How does a nanobody grip a surface where greasy side chains lie among small hydroxyl groups, charged residues and exposed backbone? This site on a carrier domain-containing protein from Actinomycetes spreads that mixture across helices and loops, so a binder must cover nonpolar atoms without leaving polar ones stranded.

Target sequence: MAALSQEEIRRRIGEYIEQQFLGESEVSELTDDTPLLEWSVLTSMNTSLLLSFIRTELGVVVPPTHITGRHFANLAAITDMVYSLAPQPAA

Starting nanobody: EVQLVESGGGVVQPGRSLRLSCAASGFTLSNYFMSWVRQAPGKGLEWIGDIFPDGSTVYNPSLKSLVTISRDDSTNTLYLQMNSLRAEDTAIYYCAKLDVSREYLGILWGKGTLVTVSS

Predicted complex (target, then binder):
């Protein structure tokens, strides 16, 4: 198992959101700062799926204490949170 | 209206088992990330475990051998099975649902059910 860089985490999460969630919203393009809550990209149901993706594909379990609007406000915030919870690579 | 109502708590002897229930209404339980958490007297919240839409579960490593989360989709009910109960398991137990709106992402908590492990 290779440790994931923050950029790789960002890429995988962003790709998942684009492929799975944007078809249900009026958002046509995802950026790091796209307001995922304000623009209704995230819903209770699809955020539940996102958490499952993060666990199964990235190996990171997001505890309920981190399930907050601040951490899920945009792709950059989600990435920072997931990276902080991920096993760190050896220097 | 979304509601979570926990039940099954009470006073139990050390070493016994107990199953808690969380009756969900206003949503289909199996579509959502759900959690069990607890709060012992004078302590912060302690995460017990999660169940995901696909039915898979993950547990707090310190509790893994003692608890099992399951759900019954036909009754829209989430369960927490606890075995080999100890005094330190005395707590209010909550089920929790992911709740997302334009202004908020967080956890909707149930009312809680008290478990007291006492001889």
């Amino acid at each position: 198992m290779a440790a994931l860089s923050q950029e790789e985490i960002r890429r995988r999460i962003g790709e998942y959101i684009e492929q799975q969630f944007l078809g249900e919203s009026e958002v046509s393009e995802l950026t790091d700062d796209t307001p995922l809550l304000e623009w209704s990209v995230l819903t209770s149901m699809n955020t539940s799926l996102l958490l499952s993706f993060i666990r199964t594909e990235l190996g990171v379990v997001v505890p309920p204490t981190h399930i907050t609007g601040r951490h899920f406000a945009n792709l950059a915030a989600i990435t920072d949170m997931v990276y902080s919870l991920a096993p760190q690579p050896a220097a | 209206e979304v509601q979570l109502v926990e039940s099954g708590g009470g006073v139990v002897q050390p070493g016994r088992s107990l199953r808690l229930s969380c009756a969900a209404s206003g949503f289909t339980l199996s579509n959502y990330f759900m959690s069990w958490v607890r709060q012992a007297p004078g302590k912060g919240l302690e995460w017990i475990g999660d169940i995901f839409p696909d039915g898979s579960t993950v547990y707090n490593p310190s509790l893994k051998s003692l608890v099992t989360i399951s759900r019954d989709d036909s009754t829209n009910t989430l369960y927490l099975q606890m075995n080999s109960l100890r005094a330190e398991d005395t707590a209010i137990y909550y089920c929790a649902k992911l709740d997302v709106s334009r202004e908020y992402l967080g956890i909707l908590w149930g009312k809680g059910t008290l478990v007291t492990v006492s001889s």

All structures and outcomes here are computed rather than measured, and real binding may differ. Residues are numbered sequentially along each chain, not by an antibody scheme. Each trial mutates the current lead, the best nanobody so far.

The binder's Arg102, in CDR3, hydrogen-bonds to the backbone of target Glu38. Is R102S likely to gain or lose affinity? Probably neither, so the starting design stays. Ser102 only grazes the target's loop, which suggests that the lost bond is worth little.

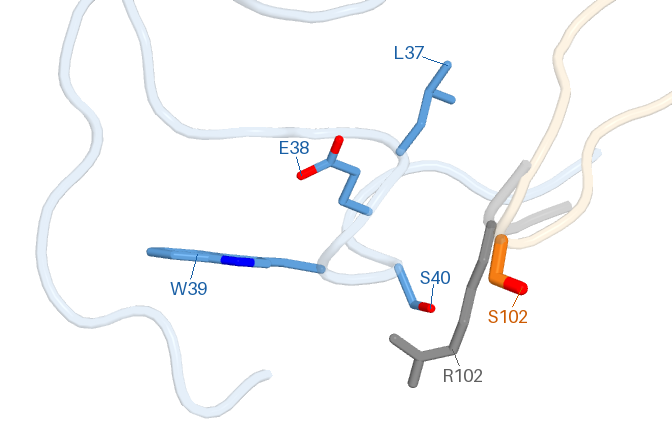
R102S near target Leu37, Glu38, Trp39 and Ser40, with the old side chain gray, the new one orange and the target blue. Dashes in these pictures mark polar contacts in a single prediction; a bond that most other predictions lack is treated as absent in the text.

In CDR1, Phe33 lies against target Ser48, Leu51 and Ile67, and its backbone hydrogen-bonds to that serine. Is the F33D variant a stronger binder than the current lead? No, it is predicted to be weaker. Its placement is too uncertain to read contacts from, but a short, charged side chain plausibly suits this greasy patch poorly.

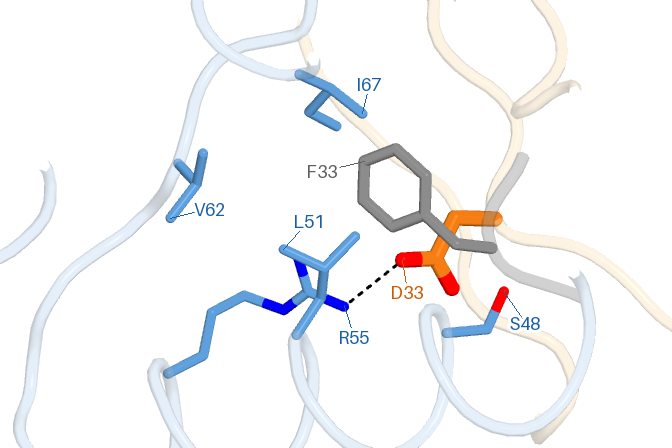
F33D with target Ser48, Leu51, Arg55, Val62 and Ile67.

Glu103 in CDR3 has no consistent contact with the target. Does E103G leave binding unchanged? No, predicted binding goes up, and this variant becomes the current lead. Gly103 forms a backbone-to-backbone hydrogen bond with target Leu37. Glycine's flexibility may let the loop reach that partner, and removing a negative charge near target Glu38 could also help.

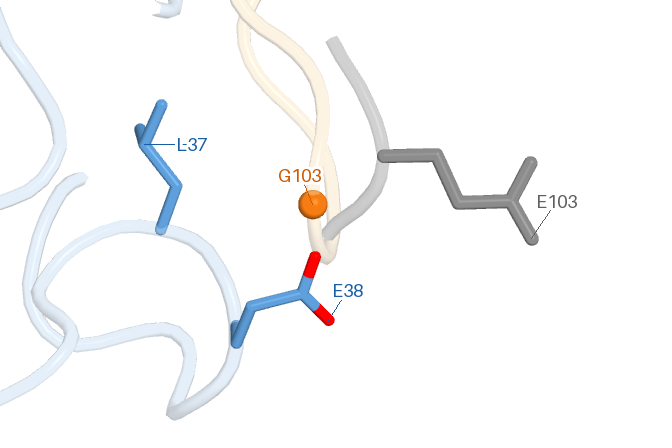
E103G beside target Leu37 and Glu38.

Phe52 in CDR2 rests on target Leu51, Ser52 and Arg55. Leu105 in CDR3 meets target Leu37, Ile67, Thr68 and Phe72, with a backbone hydrogen bond to Gly69. Are F52Y and L105I together likely to raise or lower affinity? They are predicted to raise it, and both are carried forward. Each keeps its packing partners, though the Gly69 bond goes. Binder Leu98 gains target Ile67 and binder Ile107 gains target Pro64, while binder Arg102 stops packing against target Glu38. A snugger nonpolar fit may be responsible, but this trial cannot credit either mutation alone.

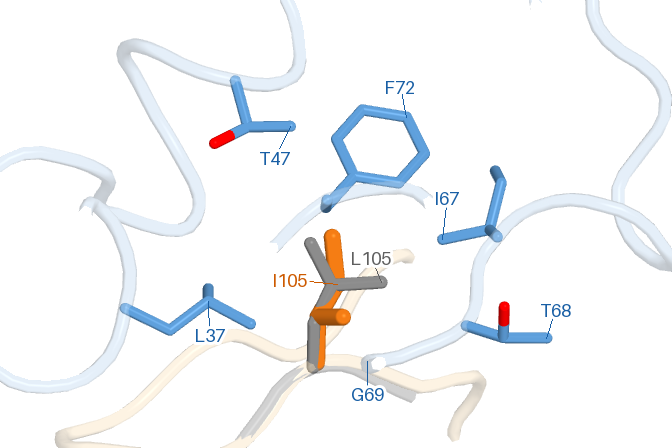
L105I among target Leu37, Ile67, Thr68, Gly69 and Phe72.

The binder's Phe33 still covers target Ser48, Leu51 and Ile67. Does F33R make a stronger binder than the current lead? No, the two are predicted to be equivalent, and phenylalanine stays. Arg33 keeps the Ser48 contacts and hydrogen-bonds to the backbone of target Val62, while binder Trp47 picks up target Pro63. These gains may offset the lost nonpolar packing.

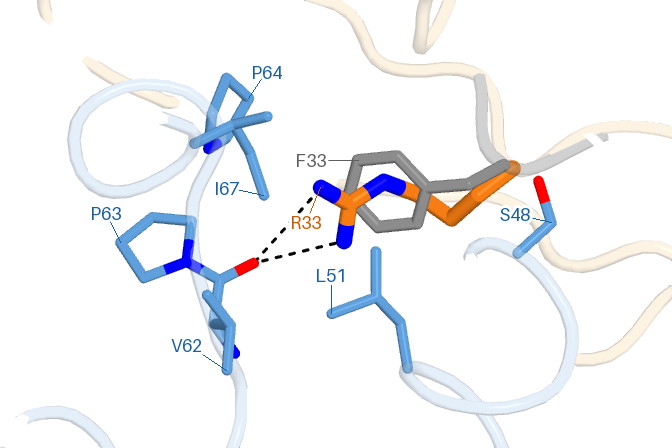
F33R with target Ser48, Leu51, Val62, Pro63 and Ile67.

The binder's Ile105 nestles among target Leu37, Ile67, Thr68 and Phe72. Does I105M leave binding unchanged? No, computed binding goes down. Met105 keeps those partners and adds target Thr47, but binder Ile107 loses target Pro64. The longer, more flexible chain may fit only at a cost to the surrounding loop.

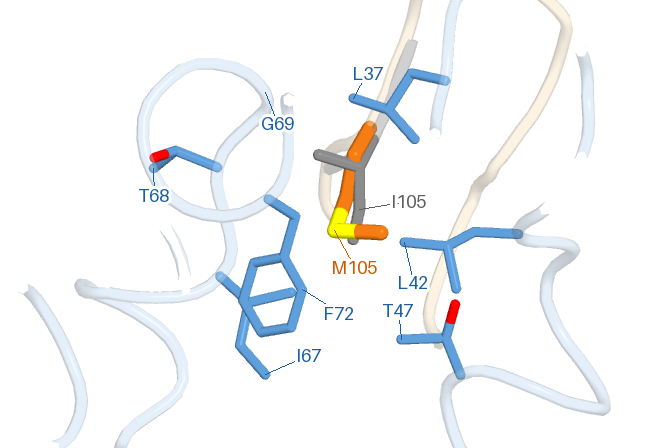
I105M among target Leu37, Thr47, Ile67, Thr68 and Phe72.

Binder Tyr52 lies on target Leu51, Ser52 and Arg55, and binder Ile105 occupies the patch around target Phe72. Should Y52F with I105M gain or lose affinity? It is expected to lose. Phe52 keeps the same partners, and Met105 again reaches target Thr47. Binder Leu98 trades target Ile67 for Ser44, and binder Ile107 again leaves target Pro64. Since I105M is unfavorable alone, the part played by Y52F is unclear here.

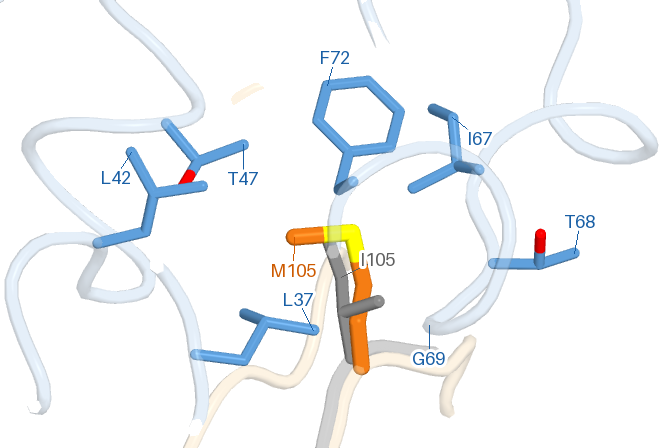
I105M with target Leu37, Leu42, Thr47, Ile67 and Phe72.

Tyr32 in CDR1 touches target Ser44 and Met45, while binder Tyr52 touches target Leu51, Ser52 and Arg55. Is a variant with Y32N and Y52F stronger than the current lead? No, it is modelled as weaker. Asn32 merely brushes target Ser44 and Ser48, whereas Phe52 retains the tyrosine's partners. Either mutation could be responsible.

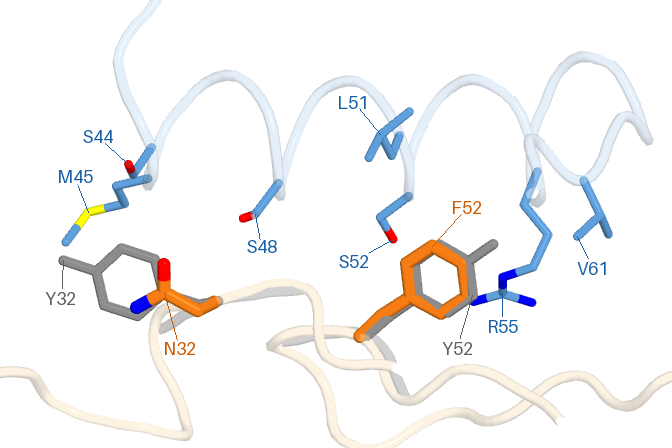
Y32N and Y52F with target Ser44, Met45, Leu51, Ser52 and Arg55.

Does Y32N alone, replacing the ring that meets target Ser44 and Met45, leave binding unchanged? Yes, predicted binding is about the same, and the current lead stands. Asn32 again makes little contact, so that ring seems dispensable. This points to Y52F as the liability in the previous pair, although the contacts do not show why the hydroxyl matters.

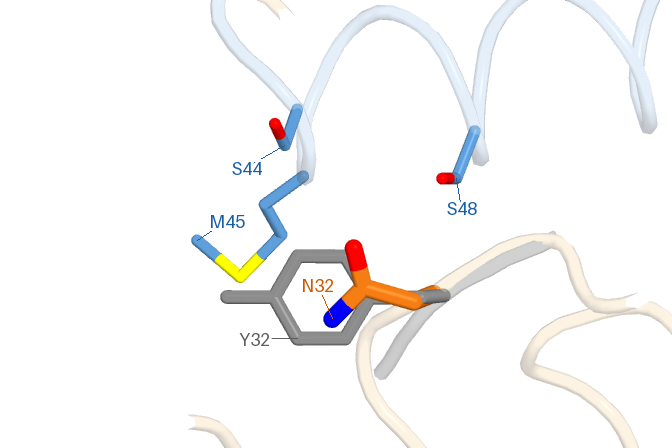
Y32N beside target Ser44, Met45 and Ser48.

Ile107 in CDR3 leans on target Pro64 and Ile67. Is I107M likely to gain or lose affinity? It is likely to gain, and the mutation joins the current lead. Met107 keeps only Pro64, so added contacts cannot explain the result. An unbranched chain may simply settle more comfortably against the proline ring.

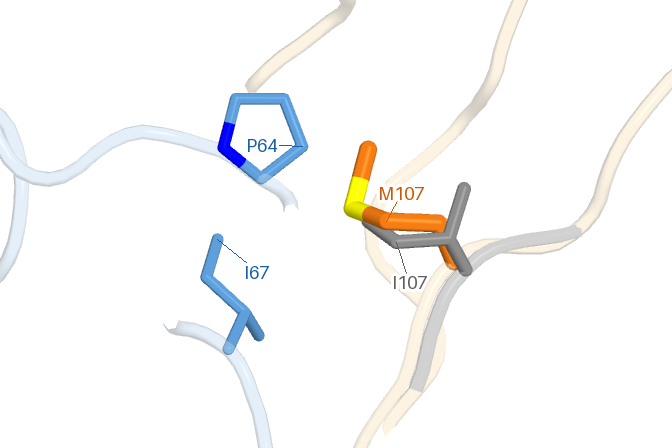
I107M beside target Pro64 and Ile67.

Binder Phe33 combines a backbone hydrogen bond to target Ser48 with packing that extends to Leu51 and Ile67. Is the F33P variant stronger than the current lead? No, it is predicted to be far weaker. Pro33 touches target Met45 and Ser48, but the hydrogen bond is gone. Target Met45 leaves binder Asn31 and Tyr32 and meets binder Pro53, and binder Tyr52 loses target Leu51. Proline, rigid and lacking a backbone NH, probably disturbs how CDR1 sits.

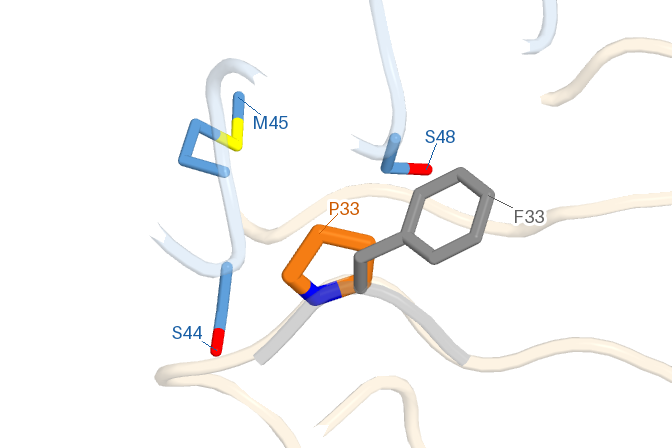
F33P near target Ser44, Met45 and Ser48, with the old binder laid onto the new pose.

Ser101 in CDR3 only skims target Leu37. Does S101F leave binding unchanged? Yes, computed binding holds, and serine stays. Phe101 is just as peripheral, and a large nonpolar ring presumably earns nothing without a surface to cover.

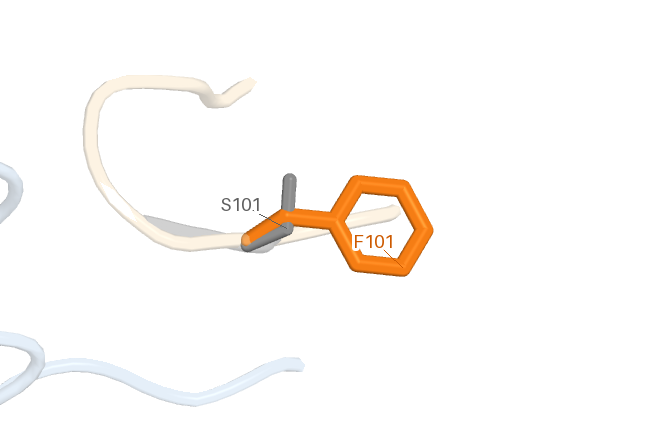
S101F, with no target residue near enough to be drawn.

Binder Tyr32 contacts target Ser44 and Met45, and binder Gly103 bonds to the backbone of target Leu37. Are Y32T and G103R together likely to raise or lower affinity? They are expected to lower it. Thr32 hardly reaches target Ser48, and Arg103 loses the backbone bond. Because position 32 tolerates asparagine, losing glycine is the likelier cause, though neither mutation is tested alone.

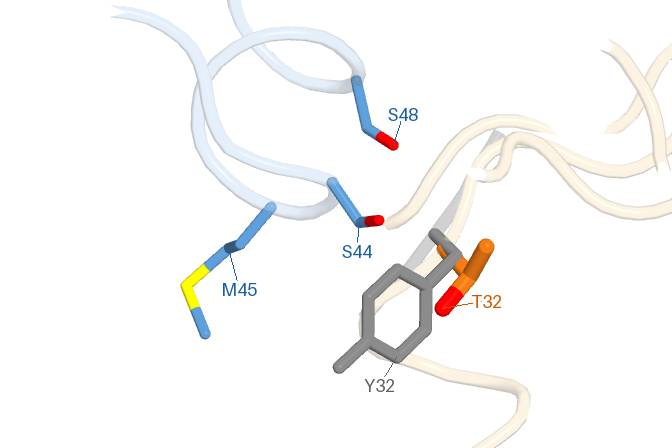
Y32T beside target Ser44, Met45 and Ser48.

Ser35 in CDR1 sits against target Pro64. Is the S35F variant a stronger binder than the current lead? No, the prediction is weaker binding. Phe35 reaches target Ile67 as well as Pro64, but its bulk may crowd a patch that other binder side chains already cover.

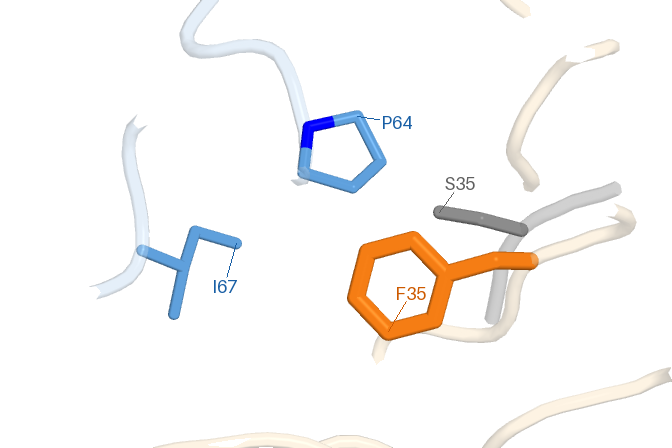
S35F beside target Pro64 and Ile67.

Binder Tyr52 covers target Leu51, Ser52 and Arg55, while Gly106 in CDR3 scarcely meets target Ile67. Do Y52W and G106Y leave binding unchanged? No, predicted binding falls sharply. Trp52 adds target Val61, and Tyr106 remains marginal. Target Arg55 gains a salt bridge with binder Asp54 but loses binder Val58. Either bulky ring could distort its loop, and their effects cannot be separated.

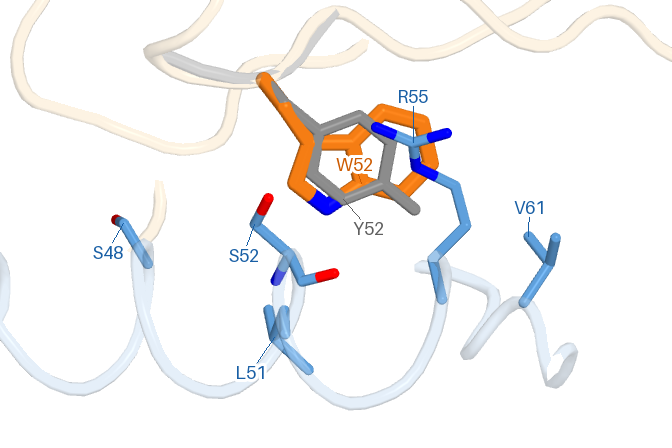
Y52W with target Leu51, Ser52, Arg55 and Val61.

Is Y52A, which removes the binder's ring from target Leu51, Ser52 and Arg55, likely to gain or lose affinity? It is likely to lose a great deal. Ala52 reaches only target Ser52, and binder Met107 leaves target Pro64. New polar contacts, including a salt bridge from binder Asp54 to target Arg55, apparently cannot replace a ring lying across this helix.

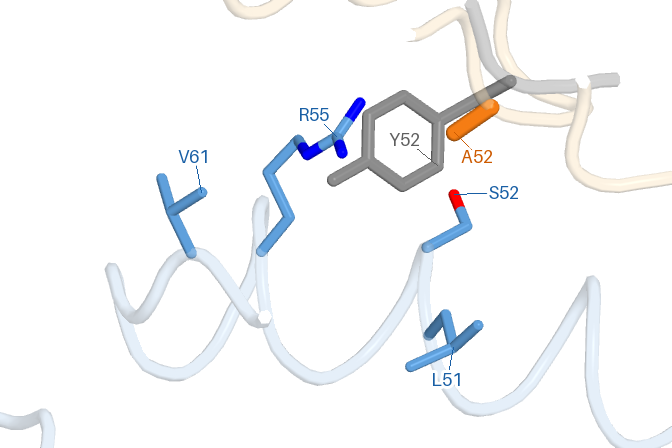
Y52A with target Leu51, Ser52, Arg55 and Val61.

Asp50 in CDR2 lightly touches target Val61, Val62 and Pro64, and Tyr104 in CDR3 grazes target Leu37. Is a variant with D50N and Y104P stronger than the current lead? No, it is computed to be weaker. Asn50 hydrogen-bonds to the backbone of target Val62, while Pro104 makes no lasting contact. Binder Arg102 and Gly103 lose their hydrogen bonds to the target, and binder Val100 loses target Leu42. These losses suggest that proline reshapes CDR3, though D50N may contribute.

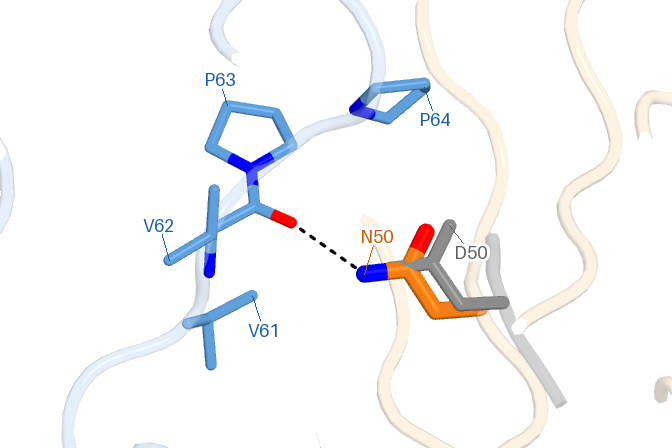
D50N near target Val61, Val62, Pro63 and Pro64.

Leu98 in CDR3 fits against target Thr47, Ser48 and Ile67. Does L98H leave binding unchanged? No, modelled binding drops steeply. His98 hydrogen-bonds to target Ser48 and the Ser44 backbone but gives up Ile67, and binder Arg102 loses its bond to target Glu38. Burying a polar ring here probably costs more than the new bonds repay.

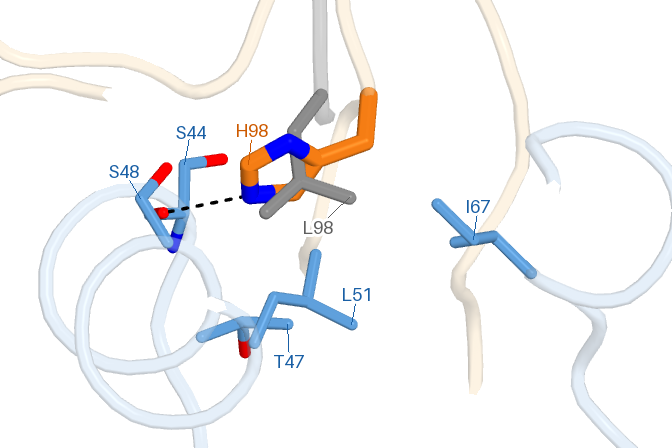
L98H among target Ser44, Thr47, Ser48, Leu51 and Ile67.

The best design overall carries F52Y, E103G, L105I and I107M. It is predicted to bind far better than the starting nanobody, and its interface is modelled with confidence.

Final sequence: EVQLVESGGGVVQPGRSLRLSCAASGFTLSNYFMSWVRQAPGKGLEWIGDIYPDGSTVYNPSLKSLVTISRDDSTNTLYLQMNSLRAEDTAIYYCAKLDVSRGYIGMLWGKGTLVTVSS

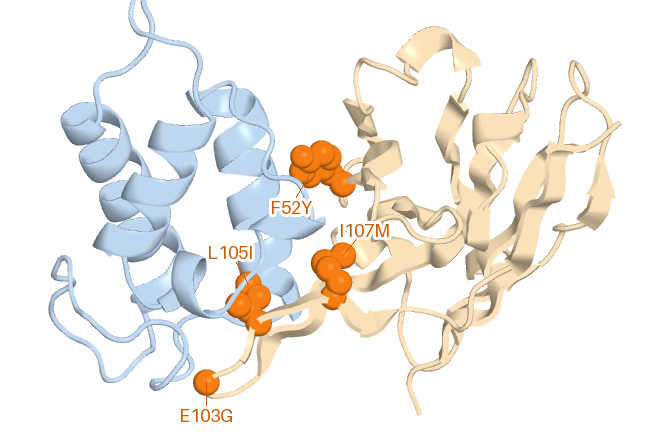
The final complex, with the target pale blue, the binder pale orange and the side chains that differ from the start as orange spheres.

Against the target's helical face from Ser44 to Arg55, the predictions favor a binder with tyrosine at 52, nonpolar leucine at 98, and a large residue at 33, phenylalanine or arginine, that keeps the backbone bond to target Ser48. Against target Leu37 and the stretch from Pro64 to Phe72, they favor glycine at binder position 103, isoleucine over methionine at 105, methionine over isoleucine at 107, and a small side chain at 35. Binder positions 32, 101 and 102 appear more forgiving.

The predictions argue against aspartate or proline at binder position 33, alanine at 52, histidine at 98 and phenylalanine at 35. Proline at 104 and extra bulk at 52 and 106 are also suspect, though seen only in paired mutations. Overall, they favor well-fitted packing and preserved backbone hydrogen bonds over new polar contacts gained at the expense of that fit.